# Reading the interface of a minibinder for trigger factor

The starting design was a helical minibinder of 80 residues, set against the FKBP-type PPIase domain of trigger factor from Opitutus terrae.

Target sequence: GDYVKLAYEGKIDGKPIAEIAPDKQIYSKVPQTWEEVEGANEGVIPGLGKQLAGLKVGDKKDVEIDFPADFAAVPELAGKKAVYAAEVLEVRERVLP

Starting design: SPEAEELAEMGIILLLNRIVKLAQKKKLTIRQIKRIIRAAKRVLRENGHLFSEEARVHIRDVISLLKEIVKARKKKRAAQ

Predicted complex (target, then binder):
């Protein structure tokens, strides 16, 4: 799929993830990163990229995700439901052969 | 060029994200993960000045996550 440059901040039950897992910025508040939209490659936030389909530069969306029960990378988030406030900064179309 | 640098930055971020996912899904061995950690540290040390600060932070965060996955696997193996 296409690629998106975005900013995001995650919250669980309205509480910033930075308060739950303070040394894991990649899951809490990221001012810019890249994700593949609707591709086979899922980023570090489970299910986030799938929900960015159709968004354009400047669009904002609250994205619900579920962390899997077995989440060795950050056990504090395992099994939790989070809402990620995402803002699209750039869109790059995948070039097909 | 600025575009070439952004494409390289995008590529490494996407690759590292995929590696974290594969490691989390137990699709990579401990040896493979350690090799990747060493390679990522080398990239950061030797080429880090070519990346944005946000990309450097991301690379460091991925290294930390991969180390945690290795630690968790070693702990589980020792307990069996």
């Amino acid at each position: 799929g296409d690629y998106v440059k975005l900013a995001y901040e995650g919250k669980i039950d309205g509480k910033p993830i930075a308060e739950i897992a303070p040394d894991k910025q990649i899951y809490s508040k990221v001012p810019q990163t890249w994700e593949e939209v609707e591709g086979a490659n899922e980023g570090v936030i489970p299910g986030l990229g799938k929900q960015l389909a159709g968004l354009k530069v400047g669009d904002k969306k609250d994205v619900e995700i579920d962390f899997p029960a077995d989440f060795a990378a950050v056990p504090e988030l395992a099994g939790k439901k989070a809402v990620y406030a995402a803002e699209v900064l750039e869109v790059r179309e995948r070039v097909l052969p | 060029s600025p575009e070439a640098e952004e494409l390289a930055e995008m590529g490494i971020i996407l690759l590292l994200n995929r590696i974290v996912k594969l490691a989390q899904k137990k699709k990579l061995t401990i040896r493979q993960i350690k090799r990747i950690i060493r390679a990522a540290k080398r990239v950061l040390r030797e080429n880090g000045h070519l990346f944005s600060e946000e990309a450097r932070v991301h690379i460091r965060d991925v290294i930390s996550l991969l180390k945690e996955i290795v630690k968790a696997r070693k702990k589980k193996r020792a307990a069996q």

All structures and outcomes described here were predicted by a model, and none was measured in an experiment.

The binder's first helix lay across the target's strands and neighbouring loops. Binder E6 formed salt bridges with target K5 and R92, while binder M10, I13 and L14 gathered around target W34. Farther along, binder N17, R18, V20 and K21 met the target loop from N41 to V44, and binder Q24 and K26 reached the target loop from D70 to A73. The binder's third helix covered target I26 and nearby residues.

Each candidate was made from, and compared with, the current lead, meaning the best design up to that point.

## 1. Position 9

With E to D at position 9, the interface was predicted to become stronger. Binder E9, in the first helix, had only grazed target Q32, and the shorter D9 just brushed target W34. Binder E6 also gained packing against target R92, so the benefit may have been indirect. This candidate became the current lead.

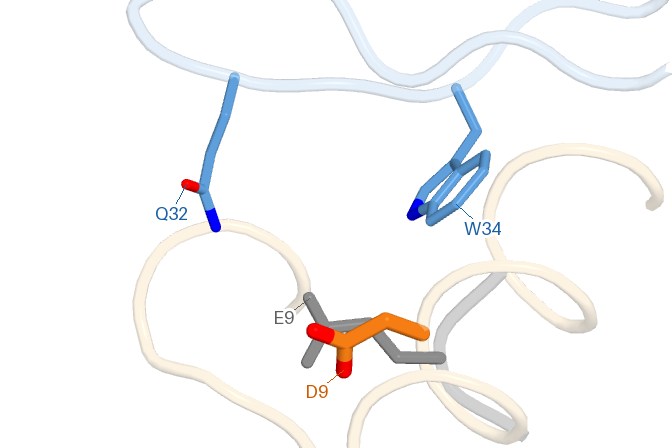
E to D at position 9 near target Q32 and W34, with the old side chain in gray, the new one in orange and target residues in blue. Only one of the repeated predictions is pictured each time, with dashes for its possible hydrogen bonds; some don't hold up in repeat predictions, and the text doesn't count them.

## 2. Positions 6 and 24

E to D at position 6 with Q to I at position 24 was likely neutral for binding. Binder D6 kept the salt bridges to target K5 and R92. Binder Q24, which in the current lead hydrogen-bonded to target Y27, gave way to an isoleucine resting on target F71. Nonpolar contact may have made up for the lost bond. Neither substitution was kept.

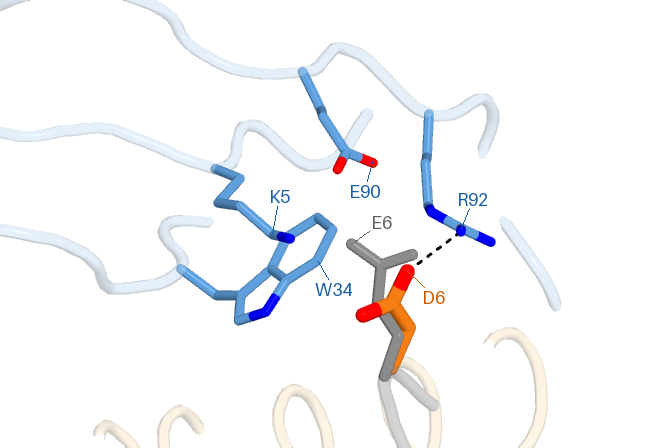
E to D at position 6, with target K5, W34, E90 and R92.

## 3. Positions 6 and 18

The binder was altered by E to R at position 6 and R to K at position 18, and its predicted grip loosened. Binder R6 paired with target E90, but gave up the bridges to target K5 and R92 and put a positive charge beside the latter. Binder K18 hardly reached target N41, to which R18 had hydrogen-bonded. Either loss could have mattered, and the lead stood.

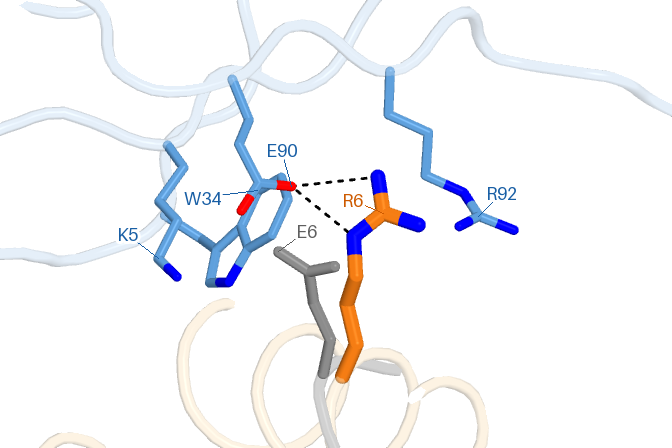
E to R at position 6, with target K5, W34, E90 and R92.

## 4. Positions 58 and 61

H to T at position 58 with D to I at position 61 was likely a wash. Binder position 58 exchanged packing on target I26 for a hydrogen bond to the backbone of target Q32, while binder I61 touched target Q25 as well as I26. Elsewhere, binder E6 lost its bridge to target K5. Gains and losses seemed to cancel, and the lead was unchanged.

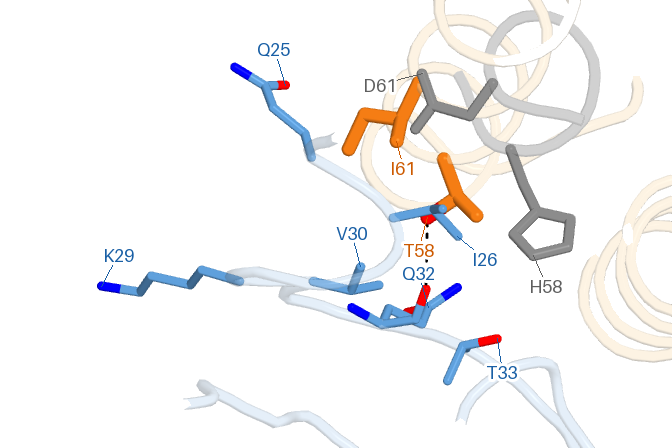
D to I at position 61 and H to T at position 58, with target residues including Q25, I26 and Q32.

## 5. Positions 18 and 61

The candidate with R to E at position 18 and D to V at position 61 was predicted to underperform the current lead by a wide margin. Binder E18 lay against target N41 without the former hydrogen bond, and the salt bridge to target E42 passed from binder K21 to K25. Binder V61 still met target I26. Placing an acid near a loop that already carried one was a plausible cause, although it was not tested alone. Both substitutions were dropped.

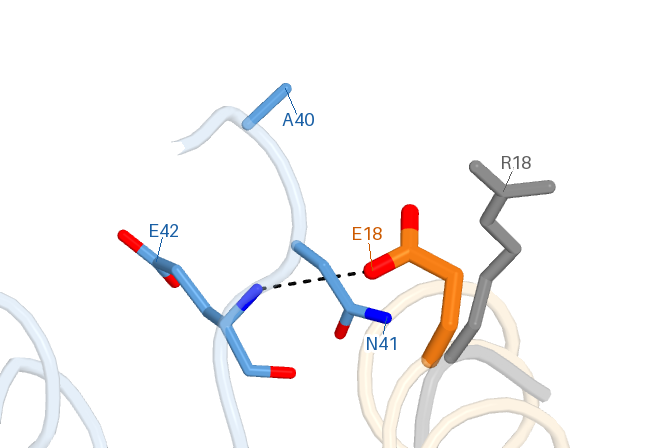
R to E at position 18, with target A40, N41 and E42.

## 6. Positions 10 and 17

Given M to E at position 10 and N to V at position 17, the model expected greatly diminished binding. Binder M10 had nestled among target Y3, W34 and R92. E10 formed a salt bridge with that arginine but lost the tyrosine, and binder E6 lost its hold on target W34 and R92. Binder V17 also gave up the asparagine's packing on target G43 and V44. A carboxylate is costly to strip of water, which may have made it a poor match for this aromatic patch. The lead was retained.

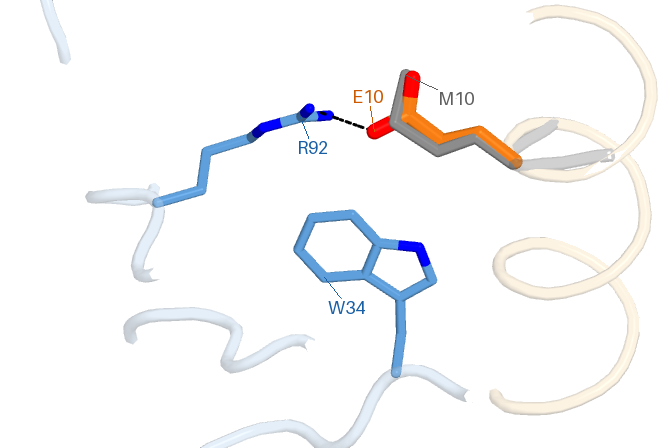
M to E at position 10, with target W34 and R92 and the old binder laid onto the new pose.

## 7. Positions 17 and 69

Under N to L at position 17 and I to K at position 69, the interface was predicted to weaken. Binder L17 kept contact with target V44 but not G43, and binder V20 came away from target V44. Binder K69 only skimmed target A73, where isoleucine had packed. Poorer fit against either loop could have explained the result, and the pair was set aside.

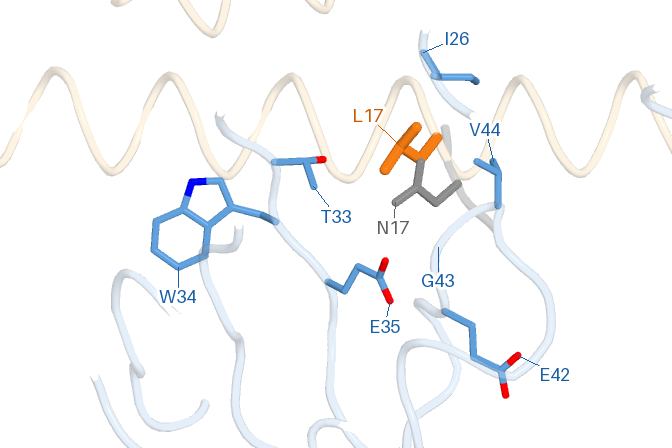
N to L at position 17, with target residues including T33, W34, G43 and V44.

## 8. Position 13

I to H at position 13 was likely neutral for binding. Binder H13 stayed against target W34 and added packing and a hydrogen bond to target T33. Binder N17 also bonded to that threonine while losing target G43. The site apparently tolerated a polar ring, but the extra hydrogen bonds brought no net gain, so the lead kept I13.

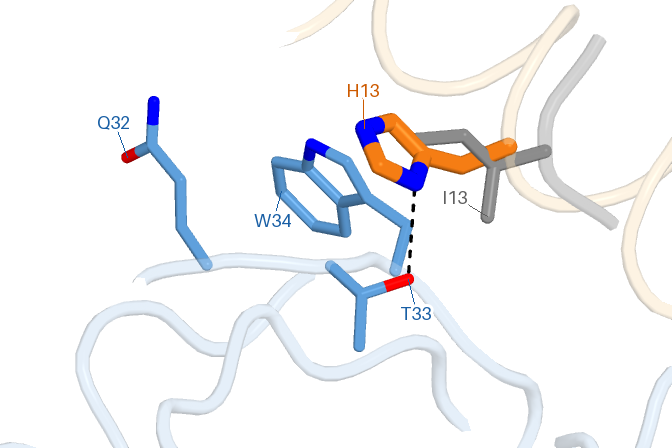
I to H at position 13, with target Q32, T33 and W34.

## 9. Position 6

The binder was altered by E to R at position 6 alone, which loosened its modelled grip. Binder R6 still lay against target W34 and R92, but it bridged to target E90 in place of K5 and R92. With packing preserved, charge was the likely cause, and this substitution could have accounted for the decline in candidate 3. The lead kept E6.

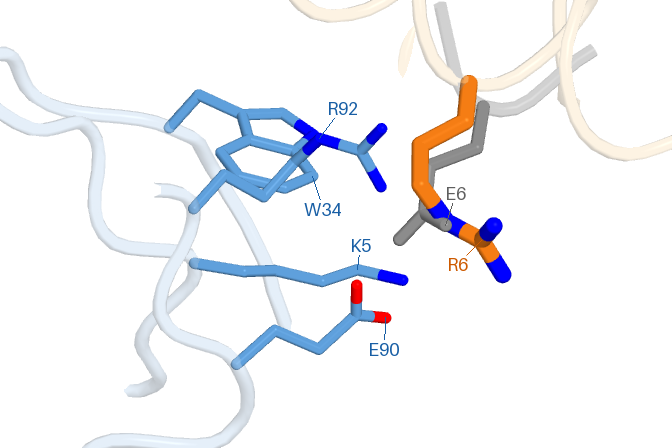
E to R at position 6, beside target K5, W34, E90 and R92.

## 10. Positions 9 and 26

D to P at position 9 with K to Y at position 26 was likely a large setback. Binder P9 had no lasting contact with the target, though D9 had made little. Binder Y26 replaced a salt bridge to target D70 with a hydrogen bond. Proline lacks the backbone NH that a helix relies on, so it may have disturbed the first helix, but the lost charge pair could also have contributed. Neither was carried forward.

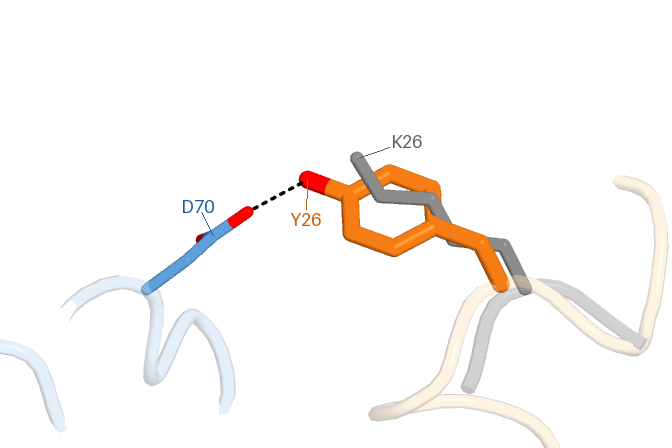
K to Y at position 26, with target D70.

## 11. Positions 62 and 67

The candidate with V to I at position 62 and K to E at position 67 paralleled the current lead in predicted binding. The larger binder I62 settled against target I26, which valine had scarcely reached. Binder position 67 made no sustained target contact with either charge. The added packing seemed too small to matter, and the lead stayed as it was.

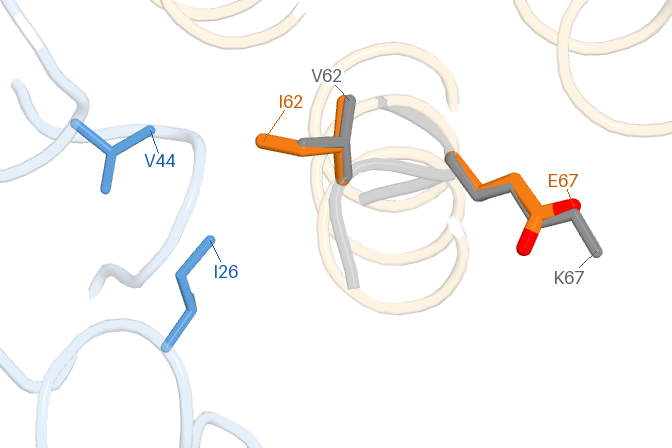
V to I at position 62 and K to E at position 67, with target I26 and V44.

## 12. Position 20

Given V to I at position 20, the model expected unaltered binding. Both branched, nonpolar side chains leaned on target V44, and the extra carbon found no new partner. Valine appeared sufficient and remained in the lead.

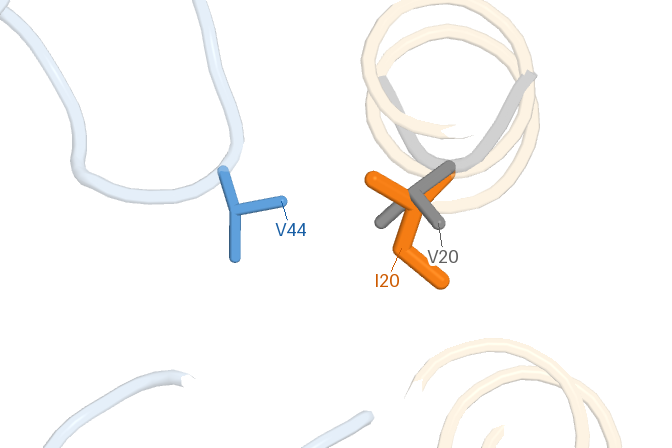
V to I at position 20, with target V44.

## 13. Positions 10 and 61

Under M to E at position 10 and D to W at position 61, the interface was predicted to become much weaker. Binder E10 again bridged to target R92 and lost target Y3. Binder W61 spread from target I26 onto Q25 and V30, while binder K21 lost its bridge to target E42. Both candidates carrying E10 had now fallen steeply, which pointed to the loss of methionine without isolating it. This one was also discarded.

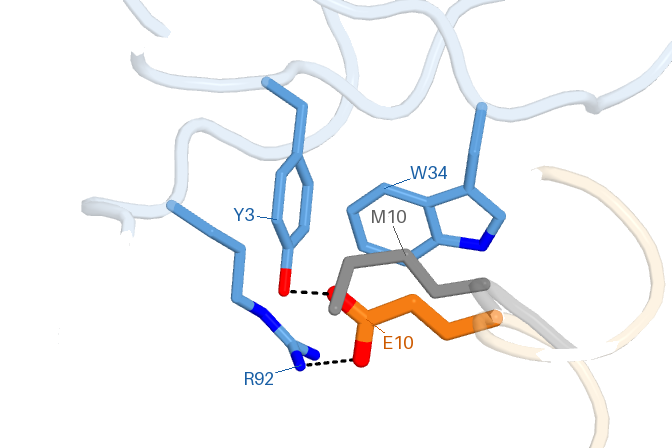
M to E at position 10, with target Y3, W34 and R92.

## 14. Positions 24 and 68

Q to H at position 24 with E to D at position 68 was predicted to be beneficial for binding. Binder H24 preserved the hydrogen bond to target Y27 and added packing against target F71, as a polar aromatic ring can. Binder E68 had simply rested on target K24, whereas D68 formed a salt bridge with it, despite lying near target D23. Either substitution might have supplied the gain, and both entered the current lead.

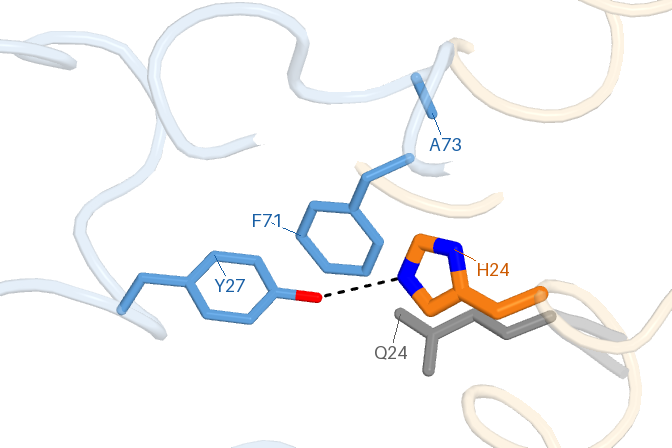
Q to H at position 24, with target Y27, F71 and A73.

## 15. Positions 54 and 68

The binder was altered by E to R at position 54 and D to A at position 68, and its predicted grip stayed as it was. Binder R54 extended its contact from target Q32 to P31. Binder A68 lost the bridge to target K24 but also removed the like charge near target D23, perhaps an even trade. The bridge from binder K21 to target E42 vanished too, with no evident net cost. The lead did not change.

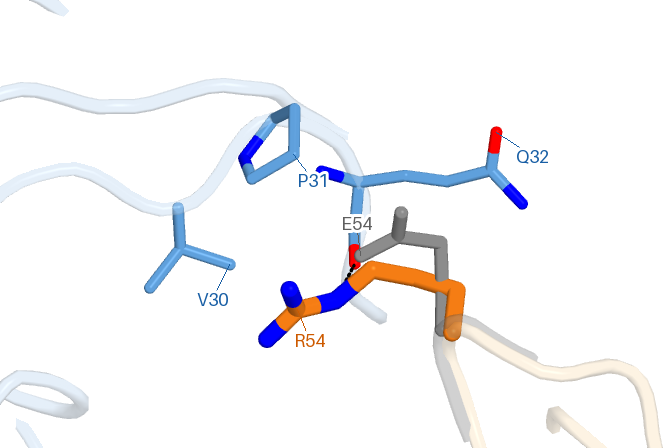
E to R at position 54, with target V30, P31 and Q32.

## 16. Positions 21 and 65

K to S at position 21 with L to A at position 65 was likely an improvement. Binder S21 still touched target E42, without the salt bridge, and binder A65 still touched target Y27. Meanwhile, target T33 gained packing from binder I13 and a hydrogen bond from binder N17, and binder R18 settled against target N41. Smaller side chains may have let the helices seat more snugly. The pair was carried forward in the new lead.

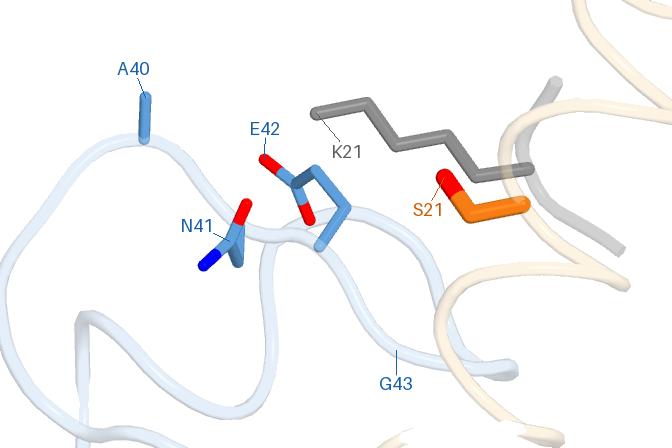
K to S at position 21, with target A40, N41, E42 and G43.

## 17. Position 24

The candidate with H to L at position 24 roughly matched the current lead in computed binding. Binder L24 kept the contact with target F71 but could not hydrogen-bond to target Y27. Binder N17, D61 and A65 also lost packing on target G43, I26 and Y27, respectively. The contacts did not explain why these losses were tolerated. The lead kept H24.

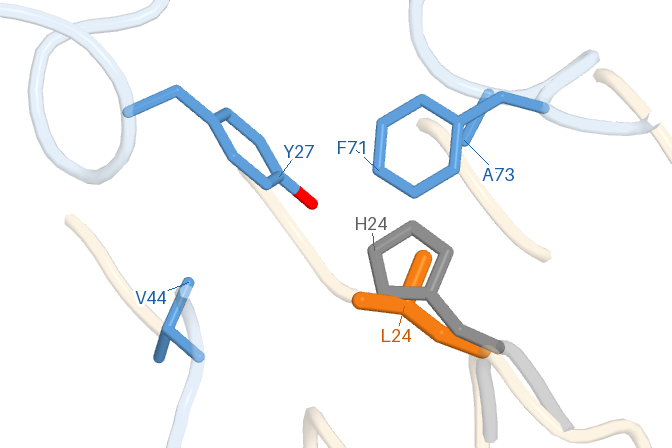
H to L at position 24, with target Y27, V44, F71 and A73.

## 18. Position 6

Given E to D at position 6 alone, the model expected essentially unaltered binding. The shorter binder D6 no longer packed against target W34 or R92, yet it retained the salt bridges to target K5 and R92. Taken with the arginine candidates, this suggested that charge mattered more here than length. The lead remained in place.

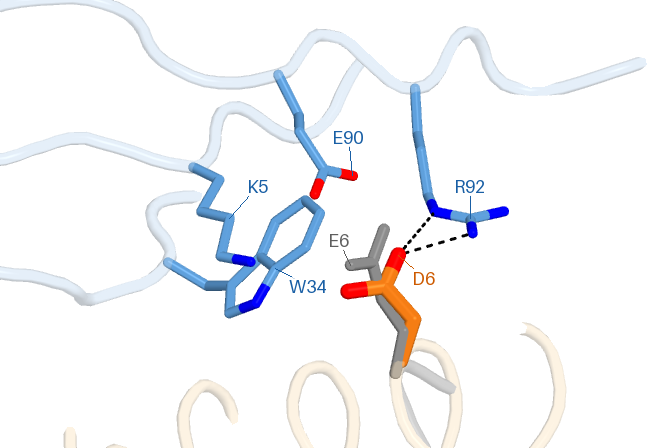
E to D at position 6, beside target K5, W34, E90 and R92.

## The resulting design and what the target wanted

The best design overall was candidate 16, which ranked far above the start and had a confidently predicted interface. It carried E to D at position 9, K to S at position 21, Q to H at position 24, L to A at position 65 and E to D at position 68.

Final design: SPEAEELADMGIILLLNRIVSLAHKKKLTIRQIKRIIRAAKRVLRENGHLFSEEARVHIRDVISALKDIVKARKKKRAAQ

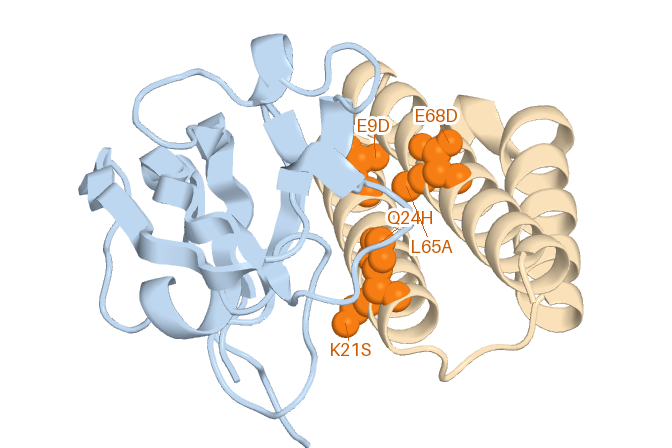
The whole final complex, with the target in pale blue, the binder in pale orange and the side chains that differ from the start as orange spheres.

The predictions favored an interface carried largely by the binder's first helix. They called for an acid of either length at position 6, facing target K5 and R92, and the best design kept nonpolar M10 and L14 against target Y3 and W34. Binder position 9 did better with D than E, position 13 accepted I or H, and position 20 accepted V or I. Along the target's loops, the favored binder retained N17, R18 and K26, with H or L at position 24 against target F71. Small residues at binder positions 21 and 65 were favored as a pair, while added bulk around target I26 brought no evident benefit.

The clearest thing to avoid, by these predictions, was arginine at binder position 6. Evidence from paired substitutions also argued against glutamate at positions 10 and 18, nonpolar replacements for N17, proline within the first helix, tyrosine at position 26 and lysine at position 69. Overall, the model favored matched charge near target R92, nonpolar cover over the target's aromatic patch and a close fit along its loops, more than any simple addition of hydrogen bonds or salt bridges.